User: A phenylalanine stands out from one of this target's helices, right beside a histidine. What are the protein and the starting binder?

Expert: The target is a core-binding (CB) domain-containing protein from Bacillota, and the binder is a 78-residue minibinder. All structures and binding effects here come from computation, not measurement.

User: These are the sequences.

Target: MPAYRDKERNTWYSSFKYKDWSGKSRSKTKRGFATKKEAQNWENQFKLREFHELDMRFDKFYKLYLEYCQKRFKLNTVKTKDQIFTFHILTFFEEKRMNEITPAMVTAWQNILLDERDDENRSYSMTYLKTIHNQLSAIFNHACRFYNLPKNPARTVGNTG

Starting binder: DPPEPPEFMDSEAAYEFAREMRKVIREAIERGESEAEVEARLLAVIKGMAGRLPPPHLRRLFRLFRRYARMRMLIRNQ

Modelled complex:
């Protein structure tokens, strides 16, 4: 898309419509570029980063992650991952935006699991707790590697095991 | 291989339960429902699944999802 001139400020700006990850139409305007080419490059970089700040709901991102896993892992491994996500991870994180999940939220989630008891007052095993944490860390690593998430919020929080 | 999840999570009925519980919690939070209203919705899901899962499994799932719901409501309000 062409850049536009701001004659009053002797600068260039980019203004365009795009669809976010959910298909919703949005507008973006960025002003103050010294050259036309800088404005055009910024617009191109913005469009290439359609997962900009990865403002996707966790549950929607999980569908992408699960599709990736289904092509690379054995069926039983994918089933185990989906069980852990379904019962322990999606229940807490499903509506949260990937880029808004903080280490503090991960700690709050871990505390729920650490405090869980069955009818005989038994806690989850350390091995199971570590497995659950590693599954959360794995989806955030995937987001960092392939979707430009800046940091893994589960990595900076030690696992429970 | 990682350790397997607890046995009560190994059935299709438990999966259906988990998905329905998450849906109920999500919708209730979006509506701004009270903690008591959310719990009533979770109990309705439990009653609808009677006979498809053993009672100890239903109790465990109810407690687990109720705790998640309470925490999500607290974090939403902050």
């Amino acid at each position: 898309m062409p850049a536009y001139r701001d004659k009053e400020r002797n600068t260039w700006y980019s203004s365009f419509k795009y669809k976010d990850w959910s298909g919703k139409s949005r507008s973006k305007t960025k002003r103050g570029f010294a050259t036309k080419k800088e404005a055009q490059n910024w617009e191109n970089q913005f469009k290439l980063r359609e997962f900009h700040e990865l403002d996707m709901r966790f549950d929607k991102f999980y569908k992408l992650y699960l599709e990736y896993c289904q092509k690379r892992f054995k069926l039983n491994t994918v089933k185990t991952k989906d069980q852990i996500f379904t019962f322990h991870i999606l229940t807490f994180f499903e509506e949260k935006r990937m880029n808004e999940i903080t280490p503090a939220m991960v700690t709050a989630w871990q505390n729920i699991l650490l405090d869980e008891r069955d009818d005989e007052n038994r806690s989850y095993s350390m091995t199971y707790l570590k497995t659950i944490h590693n599954q959360l860390s794995a989806i955030f690593n995937h987001a960092c590697r392939f979707y430009n998430l800046p940091k893994n919020p589960a990595r900076t929080v030690g696992n429970t095991g | 291989d990682p350790p397997e999840p607890p046995e009560f999570m190994d059935s299709e009925a438990a999966y259906e339960f988990a998905r329905e519980m998450r849906k109920v919690i999500r919708e209730a939070i979006e509506r701004g429902e009270s903690e008591a209203e959310v719990e009533a919705r979770l109990l309705a899901v439990i009653k609808g699944m009677a006979g498809r899962l053993p009672p100890p499994h239903l109790r465990r799932l109810f407690r687990l999802f109720r705790r998640y719901a309470r925490m999500r409501m607290l974090i939403r309000n902050q």

Say we engineer Arg22Glu and Arg67Ile into the binder's first and third helices. Gain, loss, or no real change in binding?

Expert: A large predicted loss, with no reliable bound structure. Binder Arg22 forms a salt bridge with target Glu94, while Arg67 pairs with Glu116 and hydrogen-bonds to the Asp115 backbone. Glutamate would repel its neighbor and isoleucine can make neither bond, but their separate effects are unknown.

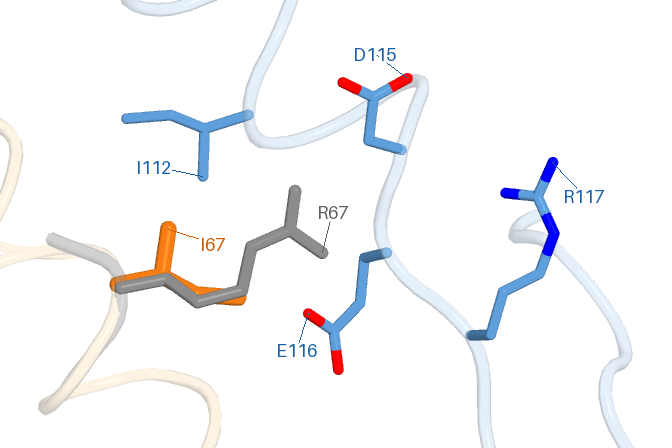
Arg67Ile overlaid on the earlier pose near Ile112, Asp115 and Glu116, with the old side chain gray, the new one orange and target residues blue. Throughout, dashed lines are the polar contacts of just the one model drawn; the text counts only contacts that most of the models share.

User: How does Tyr68Arg, in the third helix, alter the interaction?

Expert: It leaves the modelled interaction about the same, so we keep the starting design. Tyrosine packs against target His88, Thr91, Phe92 and Ile112. Arginine instead hydrogen-bonds to His88 and the Phe87 backbone and pairs with Glu116, which binder Arg60 releases. The new polar bonds may offset the lost packing.

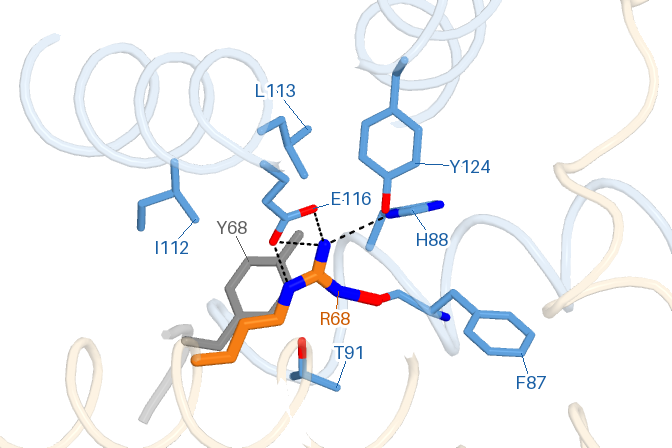
Tyr68Arg with target Phe87, His88 and Glu116.

User: Is the effect of Tyr15Phe, in the first helix, on affinity positive, negative, or null?

Expert: Essentially null in the prediction, and it isn't kept. The hydrogen bond to the target's Gln83 backbone goes, but the ring still rests on Gln83 and Thr86 and adds Asp82 and Phe87. The hydroxyl looks dispensable.

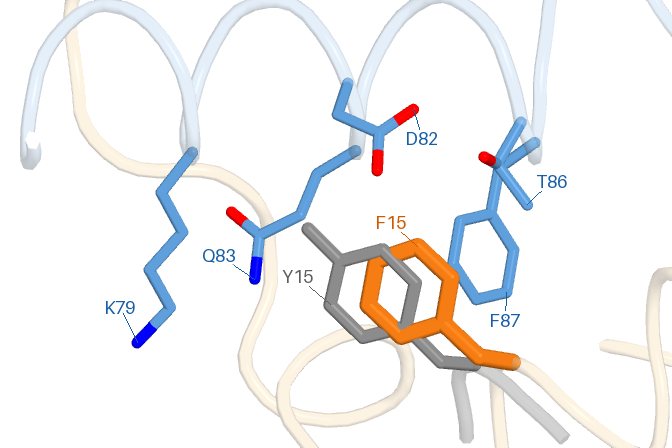
Tyr15Phe with target Asp82, Gln83, Thr86 and Phe87.

User: Say we put in Tyr15Glu. Gain, loss, or no real change?

Expert: A large computed loss, and the binder finds no dependable pose. Glutamate removes the ring covering target Gln83 and Thr86 and brings negative charge near Asp82. Since phenylalanine is tolerated, the ring is probably what counts.

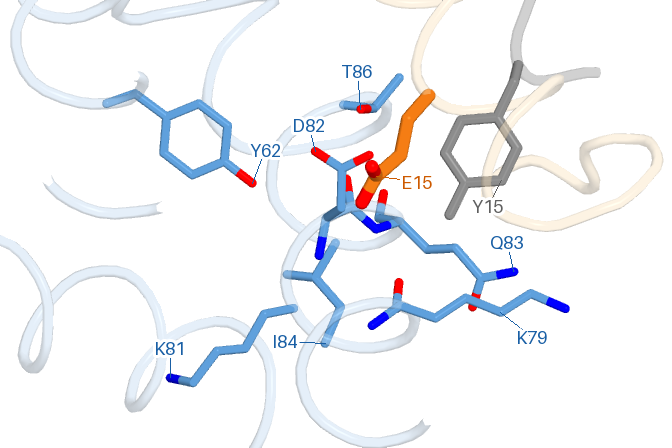
Tyr15Glu overlaid on the earlier pose near target Asp82, Gln83 and Thr86.

User: What does Tyr68Phe do to the interaction?

Expert: It greatly enhances the predicted interaction, giving the best design so far. The hydrogen bond to the target's His88 backbone disappears, while the ring keeps its packing and also reaches Trp109. This largely nonpolar pocket may take a plain ring more readily than one whose hydroxyl must shed water.

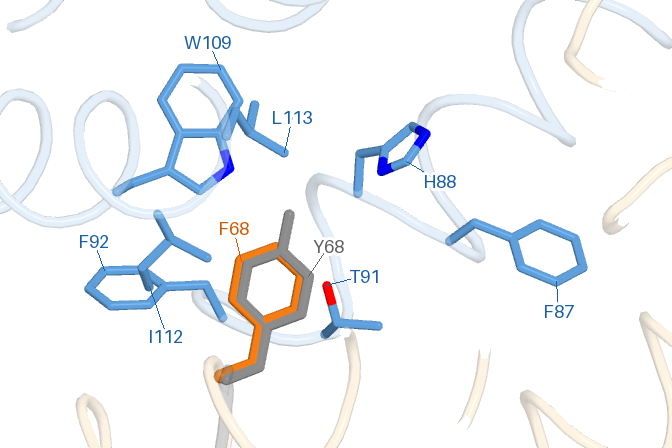
Tyr68Phe with target His88, Thr91, Phe92, Trp109 and Ile112.

User: On that background, is the effect of Arg22Lys plus third-helix Arg63Lys positive, negative, or null?

Expert: Strongly negative for predicted affinity, with no trustworthy complex. Binder Arg22 lies on target Leu90 and Thr91 and pairs with Glu94; Arg63 bonds to Asp119 and the Arg117 backbone. Charge is preserved, so arginine's reach and forked hydrogen bonding may matter at one or both positions.

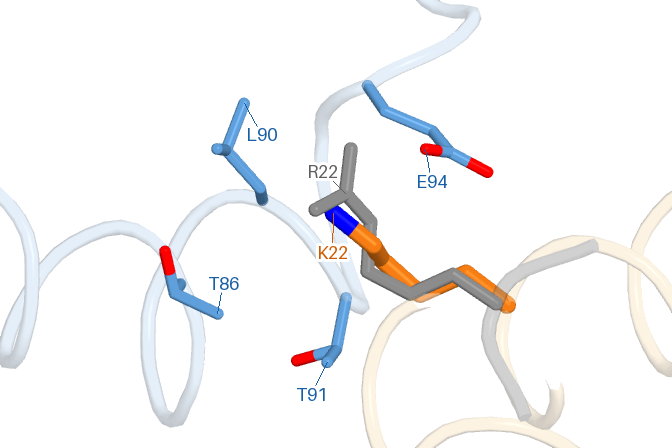
Arg22Lys with target Leu90, Thr91 and Glu94.

User: Suppose we introduce Phe65Asp in the third helix. Gain, loss, or no real change?

Expert: A large expected loss, leaving the pose uncertain. Binder Phe65 packs on target Thr91, close to Phe87. Aspartate probably puts a charge where nonpolar cover is needed, and it may also unsettle the binder's helix.

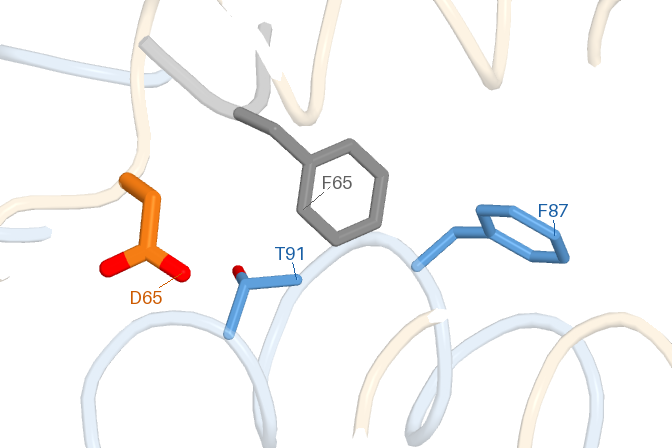
Phe65Asp with target Phe87 and Thr91.

User: How does Arg60His, early in that helix, change the interaction?

Expert: The modelled interaction is diminished. Arginine forms a salt bridge with target Glu116 and touches Asp118 and Tyr124. Histidine hydrogen-bonds to Tyr124 but only packs against Glu116, which pairs with binder Arg63 instead. A shorter, mostly neutral side chain seems less suited to this acidic patch.

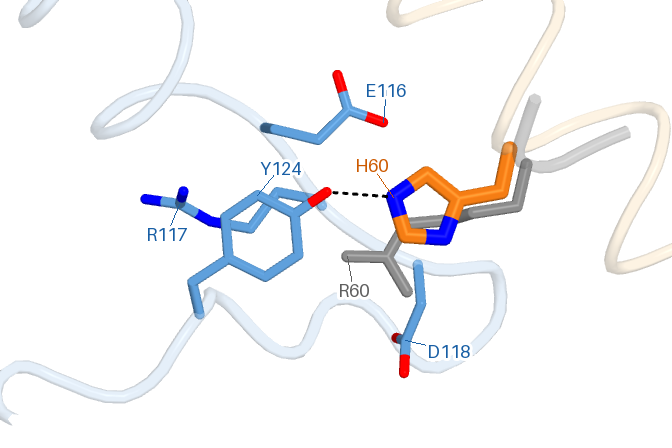
Arg60His with target Glu116, Asp118 and Tyr124.

User: Is Pro3Ile, in the binder's N-terminal loop, positive, negative, or null for affinity?

Expert: Negative, as computed. Proline rests on target Tyr128 and Thr131. Isoleucine moves to Asp118, Arg122, Ser123 and Tyr124, with backbone hydrogen bonds to Ser123 and Ser125, while binder Pro5 and Pro6 lose their contacts with Gln83 and Tyr128, respectively. The contacts alone don't explain why this arrangement fares worse.

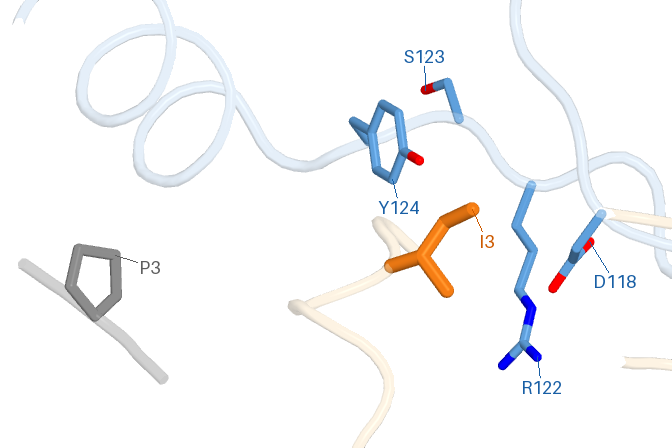
Pro3Ile near target Asp118, Arg122, Ser123 and Tyr124, with the old binder overlaid on the new pose.

User: Say we combine Arg60Gln and Leu64Ala in the third helix. Gain, loss, or no real change?

Expert: A predicted loss. Glutamine keeps contact with target Asp118 but gives up Tyr124 and the Glu116 salt bridge, and alanine hardly reaches Glu116, where leucine packs. Both loosen the hold on that residue, so either could be responsible.

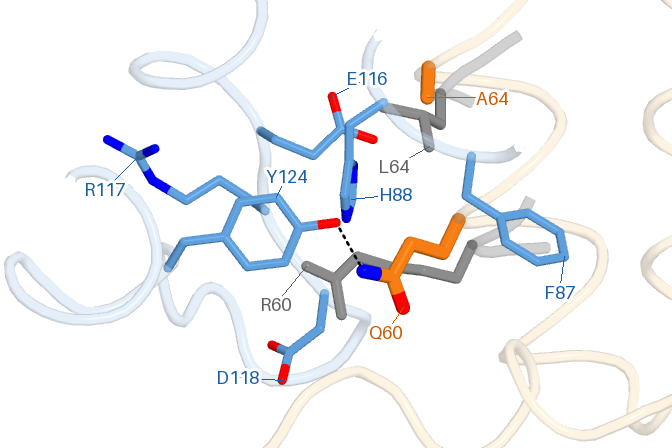
Arg60Gln and Leu64Ala with target Glu116, Asp118 and Tyr124.

User: How does Phe68Leu alter the interaction?

Expert: It is greatly diminished in the model, with no convincing pose. Phenylalanine spans target His88, Thr91, Phe92, Trp109 and Ile112. Leucine is also nonpolar, but probably too small to fill that space, and it cannot compensate with polar bonds as arginine seems to.

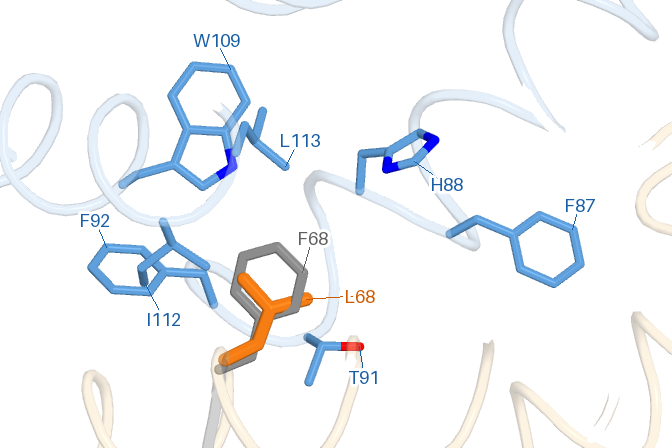
Phe68Leu with target His88, Phe92, Trp109 and Ile112.

User: Is the effect of Met9Gln, in the N-terminal loop, positive, negative, or null?

Expert: Strongly positive for predicted affinity, making this the best design so far. Methionine packs on target Gln83, Phe87 and His88, whereas glutamine only grazes Gln83. The loop shifts, and binder Glu4 now hydrogen-bonds to Ser125 and lies against Tyr128. The benefit may come from that rearrangement, since glutamine's own contacts don't account for it.

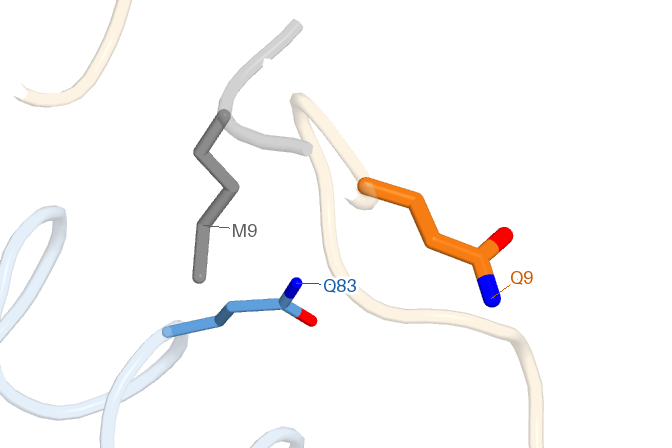
Met9Gln near target Gln83, with the old binder overlaid on the new pose.

User: Building on that, say we add Glu7Lys in the loop and Leu61Tyr in the third helix. Gain, loss, or no real change?

Expert: No real change in computed binding, so neither is kept. Glu7 hydrogen-bonds to target His88, Tyr124 and Tyr128, while lysine makes no lasting contact. Tyrosine at 61 packs on Phe87 as leucine does. Either both mutations matter little or their effects cancel.

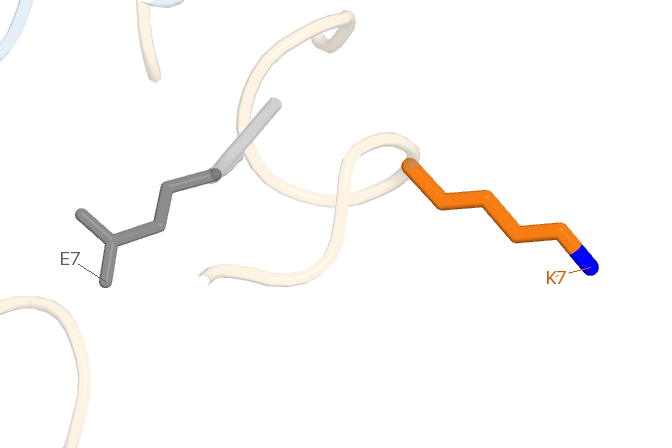
Glu7Lys, with the old binder overlaid on the new pose and no target residue close enough to draw.

User: How do Pro5Arg in the loop and Leu58Gly in the third helix alter the interaction?

Expert: The predicted interaction is enhanced, and this becomes the best design so far. Arginine lies against target Tyr128, which proline only brushes, and binder Pro6 settles on Tyr124 and Tyr128. Position 58 has no stable target contact either way. Arginine suits an aromatic face, but an indirect contribution from glycine can't be excluded.

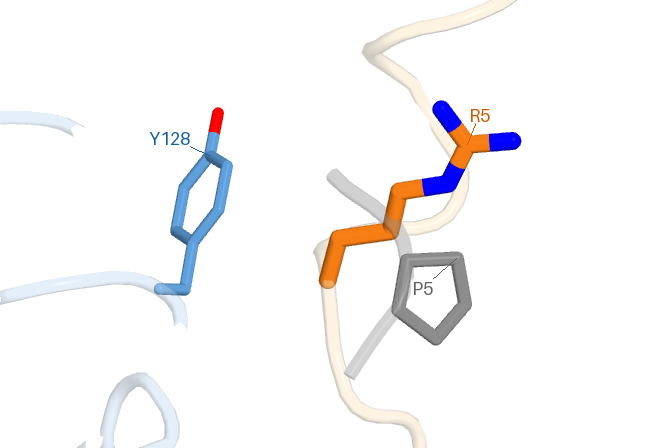
Pro5Arg near target Tyr128, with the old binder overlaid on the new pose.

User: With those in place, is the loop mutation Glu4Phe positive, negative, or null?

Expert: Negative for expected affinity. The backbone hydrogen bond to target Ser125 survives, but contact with Thr127 goes, and binder Phe8 leaves His88. The new ring finds nothing to pack on, so this polar edge probably offers it little.

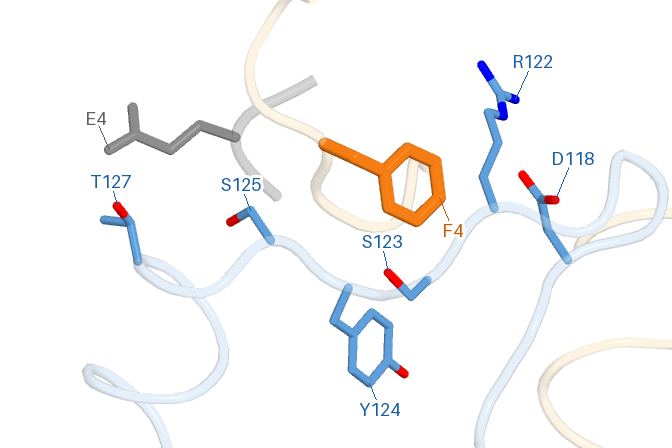
Glu4Phe with target Ser125 and Thr127.

User: Say we engineer in Phe68Asn. Gain, loss, or no real change?

Expert: A large predicted loss. Asparagine hydrogen-bonds to the target's Phe87 backbone and touches Thr91, but gives up His88, Phe92, Ile112 and Leu113. The binder's N-terminal loop loses contacts too. Asparagine apparently has neither the bulk of a ring nor arginine's reach to Glu116.

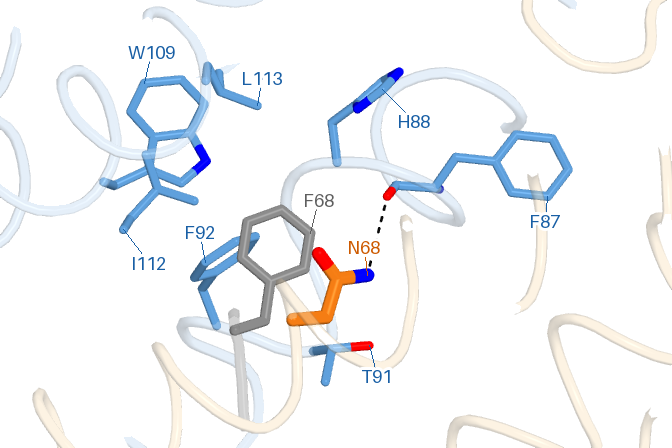
Phe68Asn with target Phe87, Thr91, Phe92 and Ile112.

User: How do Phe8Val in the loop and Ile75Glu late in the third helix affect the interaction?

Expert: The computed interaction is diminished. Valine loses phenylalanine's packing on target Phe87 and His88. Glutamate trades isoleucine's packing on Phe92, Lys96 and Met105 for a salt bridge with Lys96, while sitting near the like-charged Glu95. Both remove nonpolar contact, and their shares can't be separated.

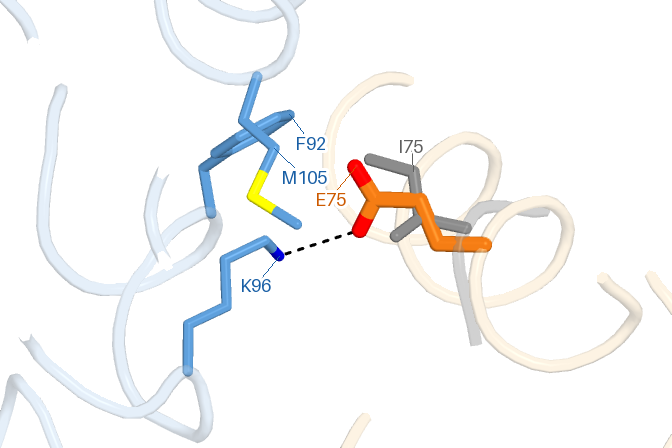
Ile75Glu with target Phe92, Lys96 and Met105.

User: Is Asp10Lys, also in the loop, positive, negative, or null?

Expert: Negative in the prediction. Neither side chain holds a steady target contact in this design, so the cause looks indirect. Binder Glu4 loses its bond to target Ser125 and Phe8 leaves Phe87 and His88, which new hydrogen bonds from Arg5 and Gln9 apparently don't make up for.

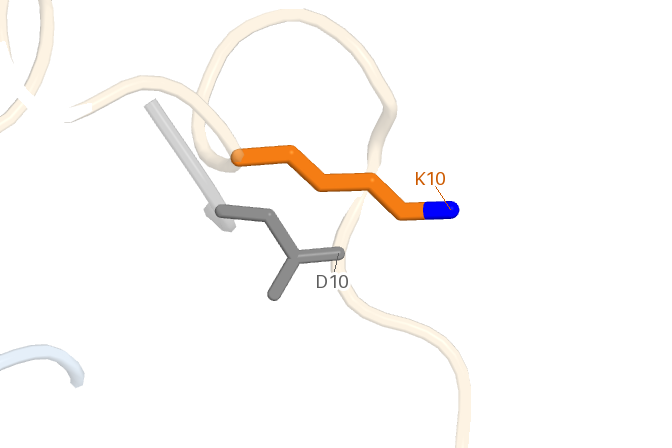
Asp10Lys, with no target residue close enough to draw.

User: Suppose we put Leu61Pro and Leu64Pro into the third helix. Gain, loss, or no real change?

Expert: A large modelled loss, with no credible binding pose. These leucines pack on target Phe87 and Glu116, respectively. Proline cannot donate a backbone hydrogen bond, so two so close together probably distort the helix that carries much of the interface.

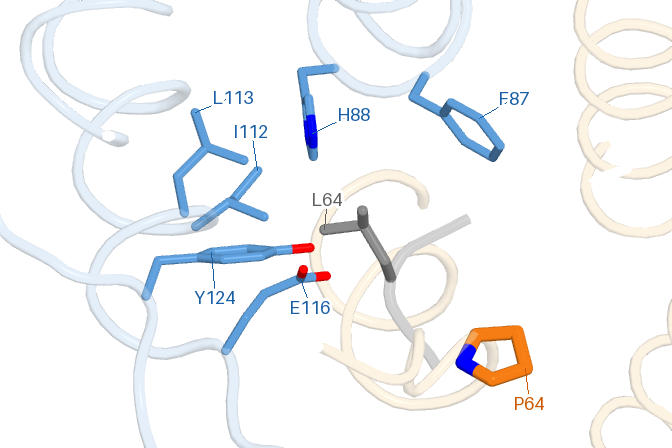
Leu64Pro with target Phe87, His88 and Glu116.

User: Which design is best overall?

Expert: The one carrying Tyr68Phe, Met9Gln, Pro5Arg and Leu58Gly. It is predicted to bind far better than the starting design, and its interface is modelled with confidence.

Its sequence: DPPERPEFQDSEAAYEFAREMRKVIREAIERGESEAEVEARLLAVIKGMAGRLPPPHGRRLFRLFRRFARMRMLIRNQ

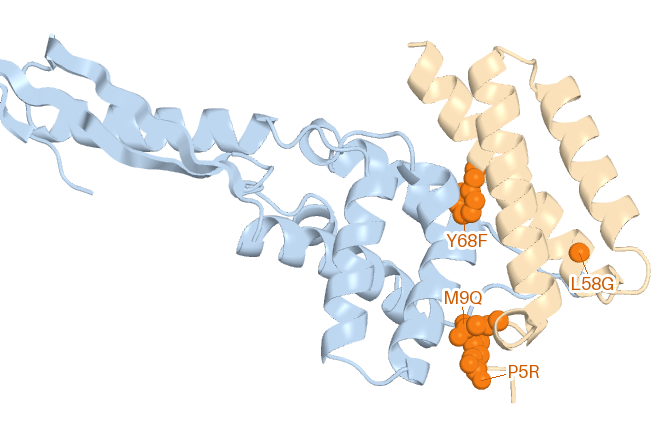
The whole final complex, with the target pale blue, the binder pale orange and side chains that differ from the start as orange spheres.

User: What does this target want from a binder?

Expert: The predictions favor a nonpolar center with positive charges around it. Binder position 68 does best as phenylalanine, among target His88, Thr91, Phe92 and Ile112. Position 65 favors its ring over aspartate against Phe87 and Thr91, and position 15 takes either tyrosine or phenylalanine over Gln83 and Thr86. Phe8 and Ile75 extend the packing, though they are tested only together.

At the rim, the models favor arginine at binder positions 22, 60 and 63, facing target Glu94, Glu116 and Asp119, and at 67 beside Ile112. Only position 60 is tested alone. The N-terminal loop does best with Gln9, Glu4 and Asp10, and with Arg5, introduced alongside Gly58, against target Tyr128.

The predictions argue against smaller side chains at 68, acidic ones at 15 or 65, swapping the arginines at 22 and 63 for lysines together, and prolines within the third helix.